# Designing a minibinder for Streptococcus DNA polymerase III subunits gamma and tau

Target sequence, possibly a single domain of the protein: MRVQIMNQFKRKSHEYKAIKRYWKLIQQDSHKLSDKRFYRPTFRMHLTNKEILDKLLSYSEDLKDHYHLYQLLLFHFQNKNPKKFFGLIEDNLKKIHPLF

Starting minibinder, 93 residues: NDEEEDLREYLEIIEELARILREEGFSESIVRSVRDGLREAARAAARGGSAGFAELLRAARSAGELIISAAEASGDPEKSLKPMKLIFRLLAV

This is the structural model for those sequences.
Amino acid sequence: MRVQIMNQFKRKSHEYKAIKRYWKLIQQDSHKLSDKRFYRPTFRMHLTNKEILDKLLSYSEDLKDHYHLYQLLLFHFQNKNPKKFFGLIEDNLKKIHPLF
Amino acid sequence: NDEEEDLREYLEIIEELARILREEGFSESIVRSVRDGLREAARAAARGGSAGFAELLRAARSAGELIISAAEASGDPEKSLKPMKLIFRLLAV
């Protein structure tokens, strides 16, 4: 996921630096995102973690698709359900337009 | 270079997965099939294209099918849980 996404951006770009700095946020359970607002020098704005994530996802449709797949995989992983975890991978491979 | 470093990260996780599969009592035939399939797909994924990631997803699905079927056949379906964690880490790279 990270390898494929990061190769879409130039290493000196704002988008590359922002995605690299906040990559752990992309891997966090979406239901556990903090709603506390802080100044973020990367964006020169006061943002919550959810607002940062929304900005990152706007940079790439591939990142958005990977994020949605990651959240579904995380759900089945947390529920200790290998059949649904690997079944989701198969369903994703069969779809022309992945549903998340 | 970045490709070699990314490939090294993939291969480290795959070798850990192979070790975990042996520890859980999976046959050497299953361990080799999972390891070799994922190593081949990891070379494609390290190049960073969407096609390479799709190969990694296909290899992960095939590995998961083998692991789940073998775990059920042995009467211990829970021994697929640690391998699933390593495969999830692999996909996140």

The site spans two regions of the target. Its N-terminal stretch offers backbone hydrogen bonds at Met1 and Arg2, plus polar side chains such as Gln4, Asn7 and Arg11. Its later helices present a hydrophobic surface that includes Tyr70, Phe77, Phe85, Phe86 and Ile89. All structures and binding outcomes here are computed predictions, not laboratory measurements.

Each variant is built on the current lead, initially the starting design, and compared with it. Replacements always refer to the binder.

## R58F, R61K, E65L, K85T

Q: What follows from replacing charged residues on helices 3 and 4?

A: This variant is expected to be a much weaker binder. Binder Arg58, Arg61 and Lys85 originally lie against target Leu93, Glu90 and Phe77, respectively. E65L removes a like charge near target Glu90, yet the variant cannot be placed reliably, leaving the cause unclear.

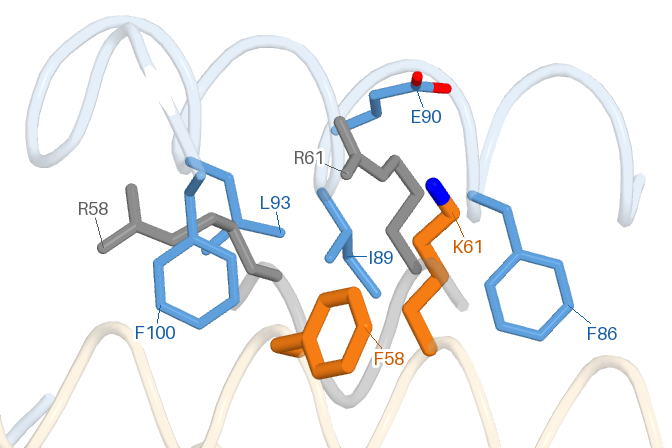
R61K and R58F, with old side chains gray and new ones orange, near target Glu90 and Leu93 in blue. Dashes in these pictures mark polar contacts in a single prediction; the text counts only contacts that most of the models share.

## G48D, G64W, F88I, V93L

Q: What if two glycines gain side chains and two hydrophobic residues change shape?

A: A much weaker binder is expected, with no dependable pose. Binder Phe88, on helix 4, normally nestles among target Tyr70, Leu73, Leu74, Phe77 and Phe85. Isoleucine may underfill that pocket, or tryptophan may crowd target Phe86.

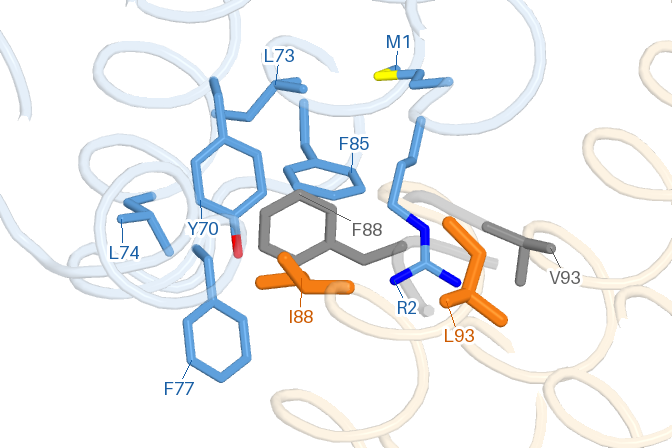
F88I and V93L with target Met1, Arg2, Tyr70, Phe77 and Phe85.

## K85E, V93N

Q: How does a helix 4 charge reversal fare alongside a polar final residue?

A: The variant is expected to be a stronger binder and becomes the current lead. Binder Asn93 keeps valine's backbone hydrogen bonds with target Met1 and Arg2, and its amide adds one to Arg2. Binder Glu85 still rests on target Phe77, while binder Tyr10 and Ala45 gain hydrogen bonds to target Gln4. Either replacement could be responsible, and both carry forward.

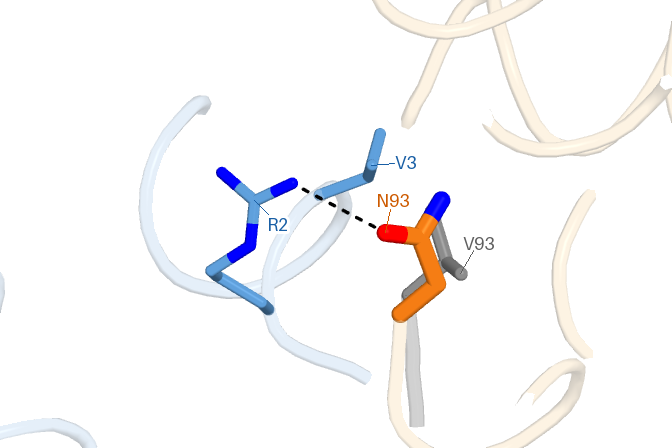
V93N beside target Arg2 and Val3.

## F53Y, L57I, R58E, E85M

Q: What comes of reworking helix 3 together with position 85?

A: Binding is predicted to be much weaker, and the pose shifts. Binder Tyr53 trades target His66 for Phe100, binder Ile57 leaves target Ile89 and Leu93 for the same ring, and binder Glu58 loses steady contact. Binder Met85 reaches more aromatic surface, apparently without compensating.

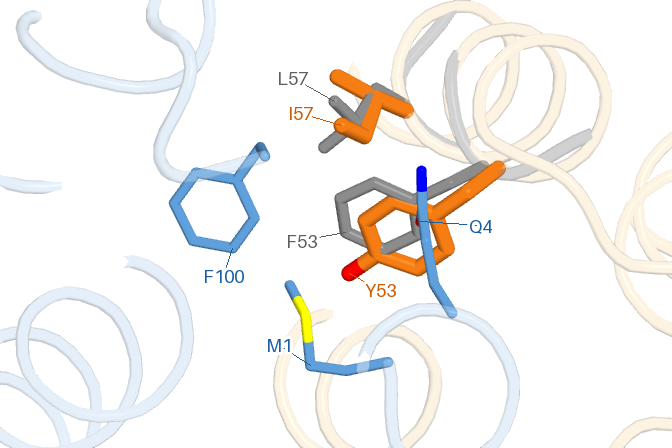
F53Y and L57I near target Met1, Gln4 and Phe100, with the old binder overlaid on the new pose.

## R47L, F53L, E72L, A92V

Q: What do aliphatic replacements across helices 2, 3 and 4 do?

A: They give a much weaker predicted binder with no settled placement. E72L removes a salt bridge to target Lys83, and F53L removes a ring lying against target Met1, Gln4 and His66. A92V adds bulk beside target Tyr70. Any of these might contribute.

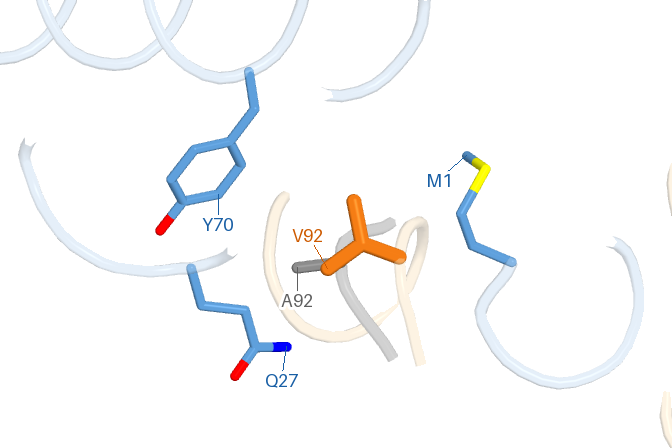
A92V among target Met1, Gln27 and Tyr70.

## D2L, A45S, A46V, F88L

Q: How do leucines at 2 and 88 combine with small changes on helix 2?

A: Expect a much weaker binder. Binder Leu2 touches target Arg11 but cannot form aspartate's salt bridge, and binder Leu88 misses target Leu74, which phenylalanine reaches. Binder Ser45 and Val46 make no lasting contact. Poorer pocket filling is one plausible cause.

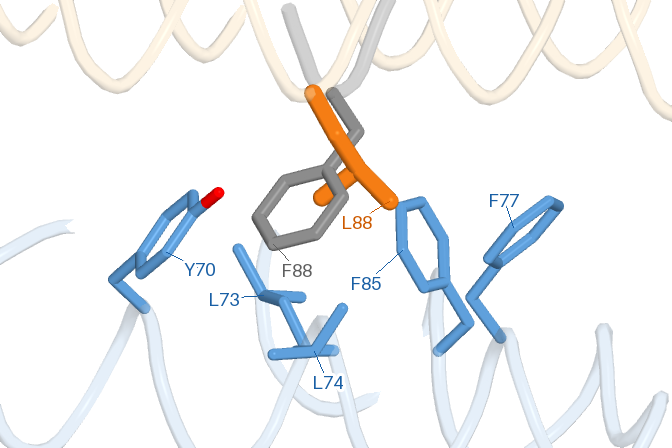
F88L among target Tyr70, Leu73, Leu74, Phe77 and Phe85.

## A60V, F88M

Q: What about valine on helix 3 and methionine on helix 4?

A: Predicted binding is about unchanged, so the current lead stays. Long, flexible Met88 on the binder reaches the same pocket residues as phenylalanine, and binder Val60 sits more snugly than alanine against target Phe86 and Ile89. The hydrogen bonds to target Gln4 disappear, so gains and losses may cancel.

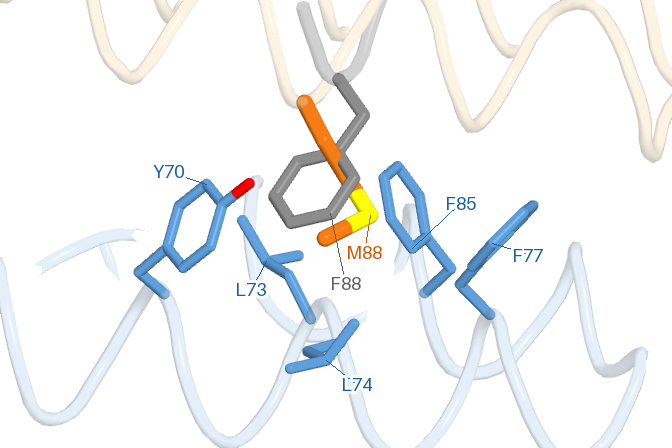
F88M with target Tyr70, Leu73, Leu74, Phe77 and Phe85.

## R47K, A60I

Q: What happens with lysine on helix 2 and isoleucine at 60?

A: This pair is expected to make a much weaker binder. As before, binder position 47 only grazes target Asn7, and position 60 grazes target Phe86 and Ile89. Binder Arg61 comes away from target Glu90. Isoleucine might disturb helix 3, but the contacts offer no clear explanation.

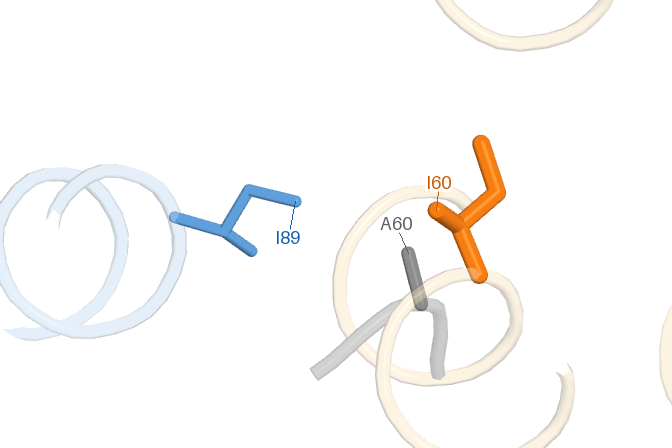
A60I beside target Ile89.

## G48S, R58L, G64L, L81E

Q: How does the binder respond to a loop serine, leucines on helix 3 and glutamate on helix 4?

A: It is expected to be much weaker, and no trustworthy pose emerges. L81E puts charge where leucine lies against target Lys80 and Pro82, while G64L adds bulk near target Phe86. Either could disrupt packing, though neither is tested alone.

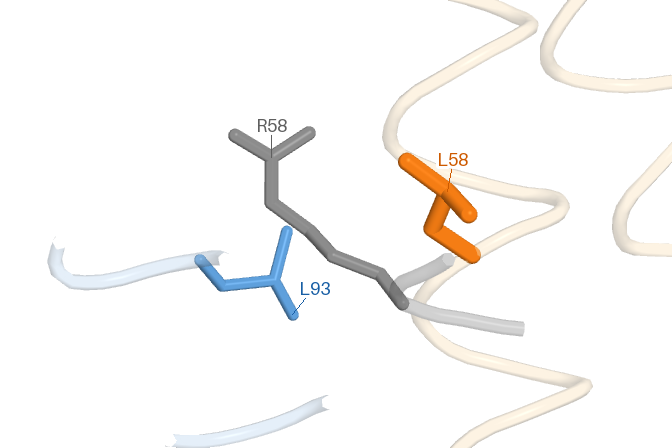
R58L near target Leu93, with the variant overlaid on the earlier pose.

## P77E, E85K, A92S, N93V

Q: What if positions 85 and 93 revert while helix 4 gains glutamate and serine?

A: A weaker binder is expected. Binder Val93 retains the backbone pairing but loses the side-chain hydrogen bond to target Arg2. Binder Ser92 only brushes target Tyr70, where alanine packs, and binder position 77 still makes no stable contact. This suggests that the C-terminal contacts matter.

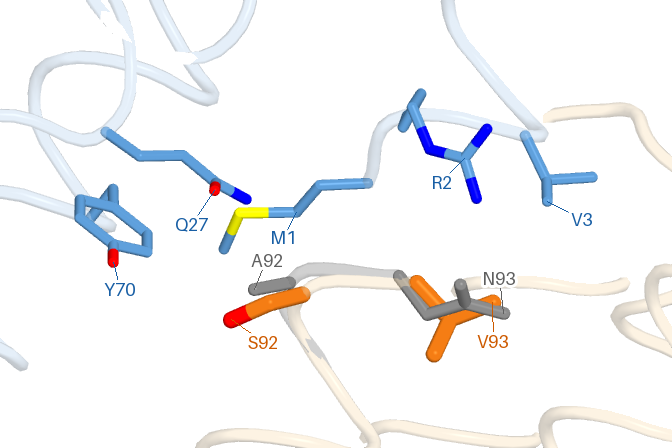
N93V and A92S near target Met1, Arg2 and Tyr70.

## Y10W, L57A

Q: What results from a larger ring on helix 1 and a shorter side chain on helix 3?

A: The prediction is a much weaker binder whose placement is uncertain. Alanine probably cannot match leucine's reach to target Ile89 and Leu93. Tryptophan may also fit poorly where tyrosine meets target Val3 and Gln4.

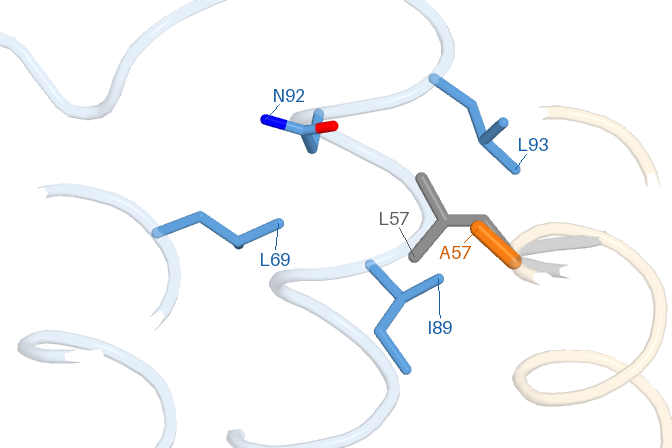
L57A near target Ile89 and Leu93, with the variant overlaid on the earlier pose.

## E9Q, A45D, L81G, I87A

Q: How does trimming helix 4 fare with charge changes on helices 1 and 2?

A: Much weaker binding is expected, without a reliable pose. E9Q removes a salt bridge to target Arg2, and A45D brings charge near target Gln4. L81G and I87A strip away hydrophobic groups covering target Pro82 and Phe86, and glycine may also loosen the helix.

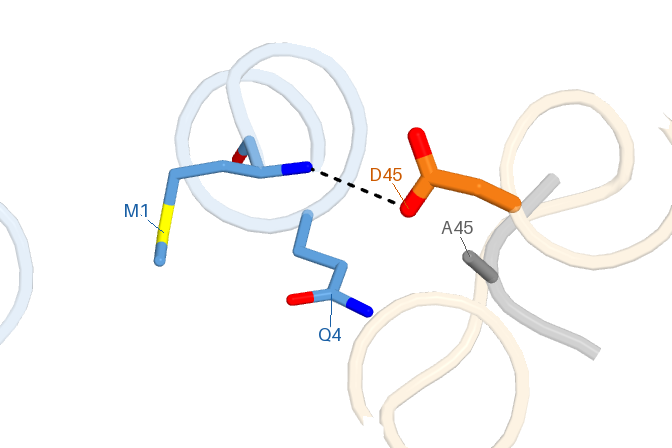
A45D near target Met1 and Gln4.

## A46G, M84F

Q: What do glycine on helix 2 and a new ring on helix 4 bring?

A: The variant is expected to be a far weaker binder. Binder Phe84 keeps most of methionine's neighbours, exchanging target Lys80 for Asn81, but binder Phe88 loses target Leu73. The rigid ring may displace nearby packing, or binder Gly46, now out of contact, may destabilize its helix.

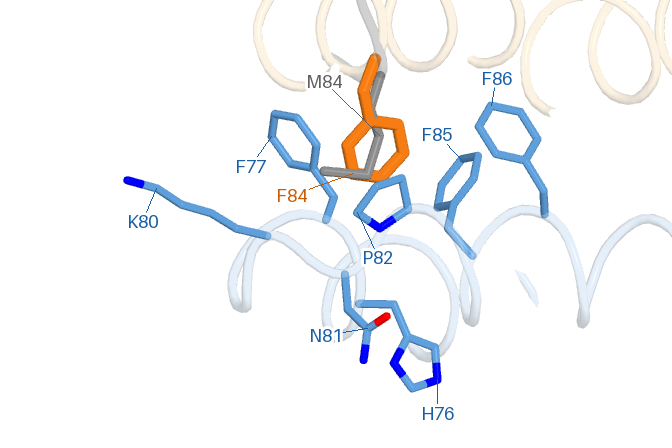
M84F among target Phe77, Asn81, Pro82, Phe85 and Phe86.

## D6E, R47M, R58L, I87D

Q: What is the effect of one replacement in each helix?

A: Predicted binding is much weaker, and no convincing complex forms. Binder Ile87 normally leans on target Phe86, where burying aspartate would probably be costly. The accompanying replacements, near target Val3, Asn7 and Leu93, may share the blame.

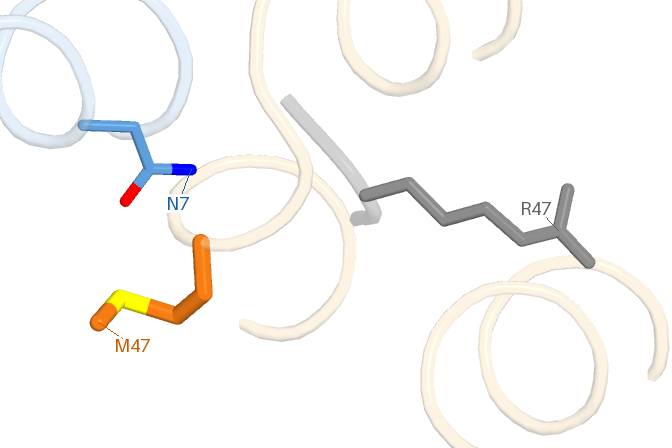
R47M near target Asn7, with the variant overlaid on the earlier pose.

## D2N, R47L, A54R, L91I

Q: What follows from redistributing charge and placing isoleucine late in helix 4?

A: A stronger binder is expected, and all four replacements enter the current lead. Binder Asn2 swaps the salt bridge with target Arg11 for a hydrogen bond and packing. Binder Arg54 hydrogen-bonds to the backbone of target Leu93, a residue alanine scarcely reaches. Binder Ile91 adds packing against target Met1, while binder Leu47 still only skims target Asn7.

The backbone of binder Gly48 now bonds to target Asn7, and the hydrogen bonds to target Gln4 vanish, so they appear dispensable. No single replacement can be credited.

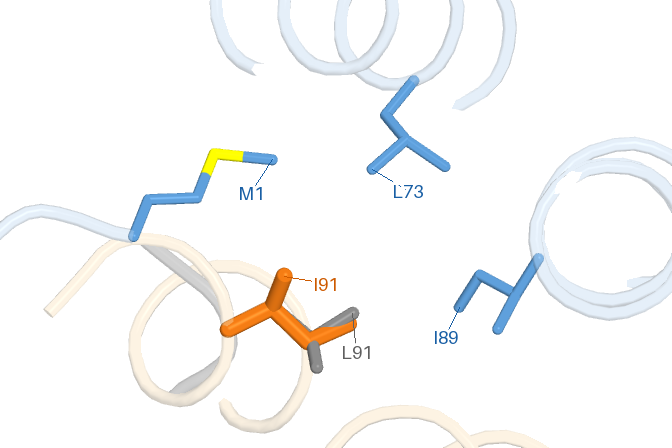
L91I among target Met1, Leu73 and Ile89.

## G48R, A60G, E85D, I87T

Q: What if the loop gains arginine while three helical residues shrink?

A: This is expected to be a much weaker binder, with no well-defined pose. Arginine may distort the loop where glycine bonds to target Asn7. The smaller residues probably cover target Phe77 and Phe86 less well, and all favor helices less.

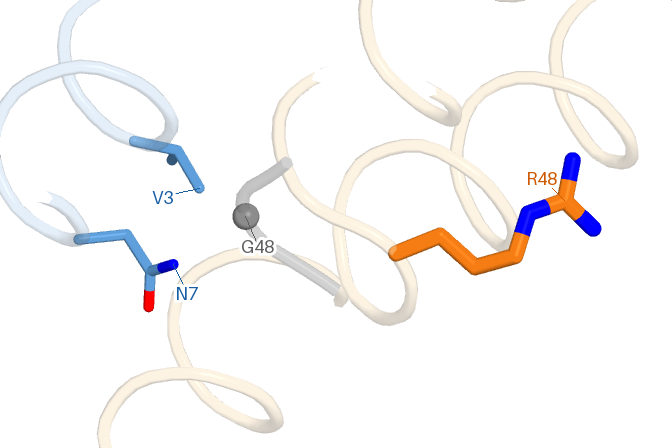
G48R near target Val3 and Asn7, with the variant overlaid on the earlier pose.

## D2N, R47L, A54R, K85E, L91I, V93N

The best design carries these six replacements and is expected to be a much stronger binder than the starting design, with a confidently modelled interface.

Final sequence: NNEEEDLREYLEIIEELARILREEGFSESIVRSVRDGLREAARAAALGGSAGFRELLRAARSAGELIISAAEASGDPEKSLKPMELIFRLIAN

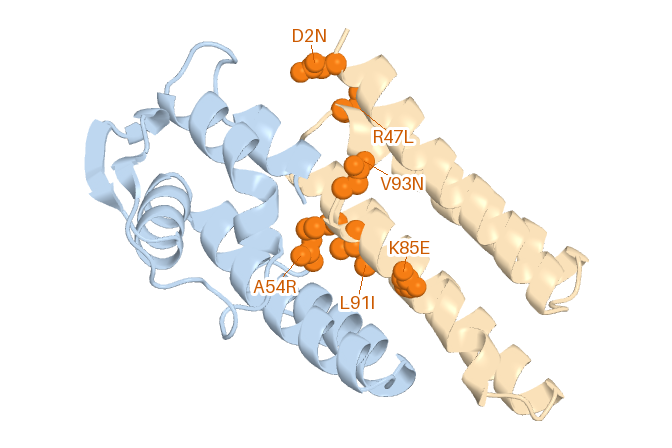
The whole final complex, with the target pale blue, the binder pale orange and side chains that differ from the start as orange spheres.

## What this target wants

The predictions favor a hydrophobic face on binder helix 4. Leu81, Met84, Ile87, Phe88 and Ile91 cover the target's aromatic surface and its edges, supported by binder Phe53, Leu57 and Ile68 on helix 3. Position 88 seems to need the reach of phenylalanine or methionine.

Around this core, they favor polar partners. Binder residues 91 to 93 pair with the target's N-terminal backbone, and binder Asn93 and Glu9 engage the side chain of target Arg2. Binder Asn2, Arg54, Arg61 and Glu72 meet target Arg11, the Leu93 backbone, Glu90 and Lys83, respectively.

They disfavor variants that shrink or charge the binder's hydrophobic core, put a ring at 84, or replace its glycines at 48 and 64. Because every variant combines replacements, these preferences remain inferences.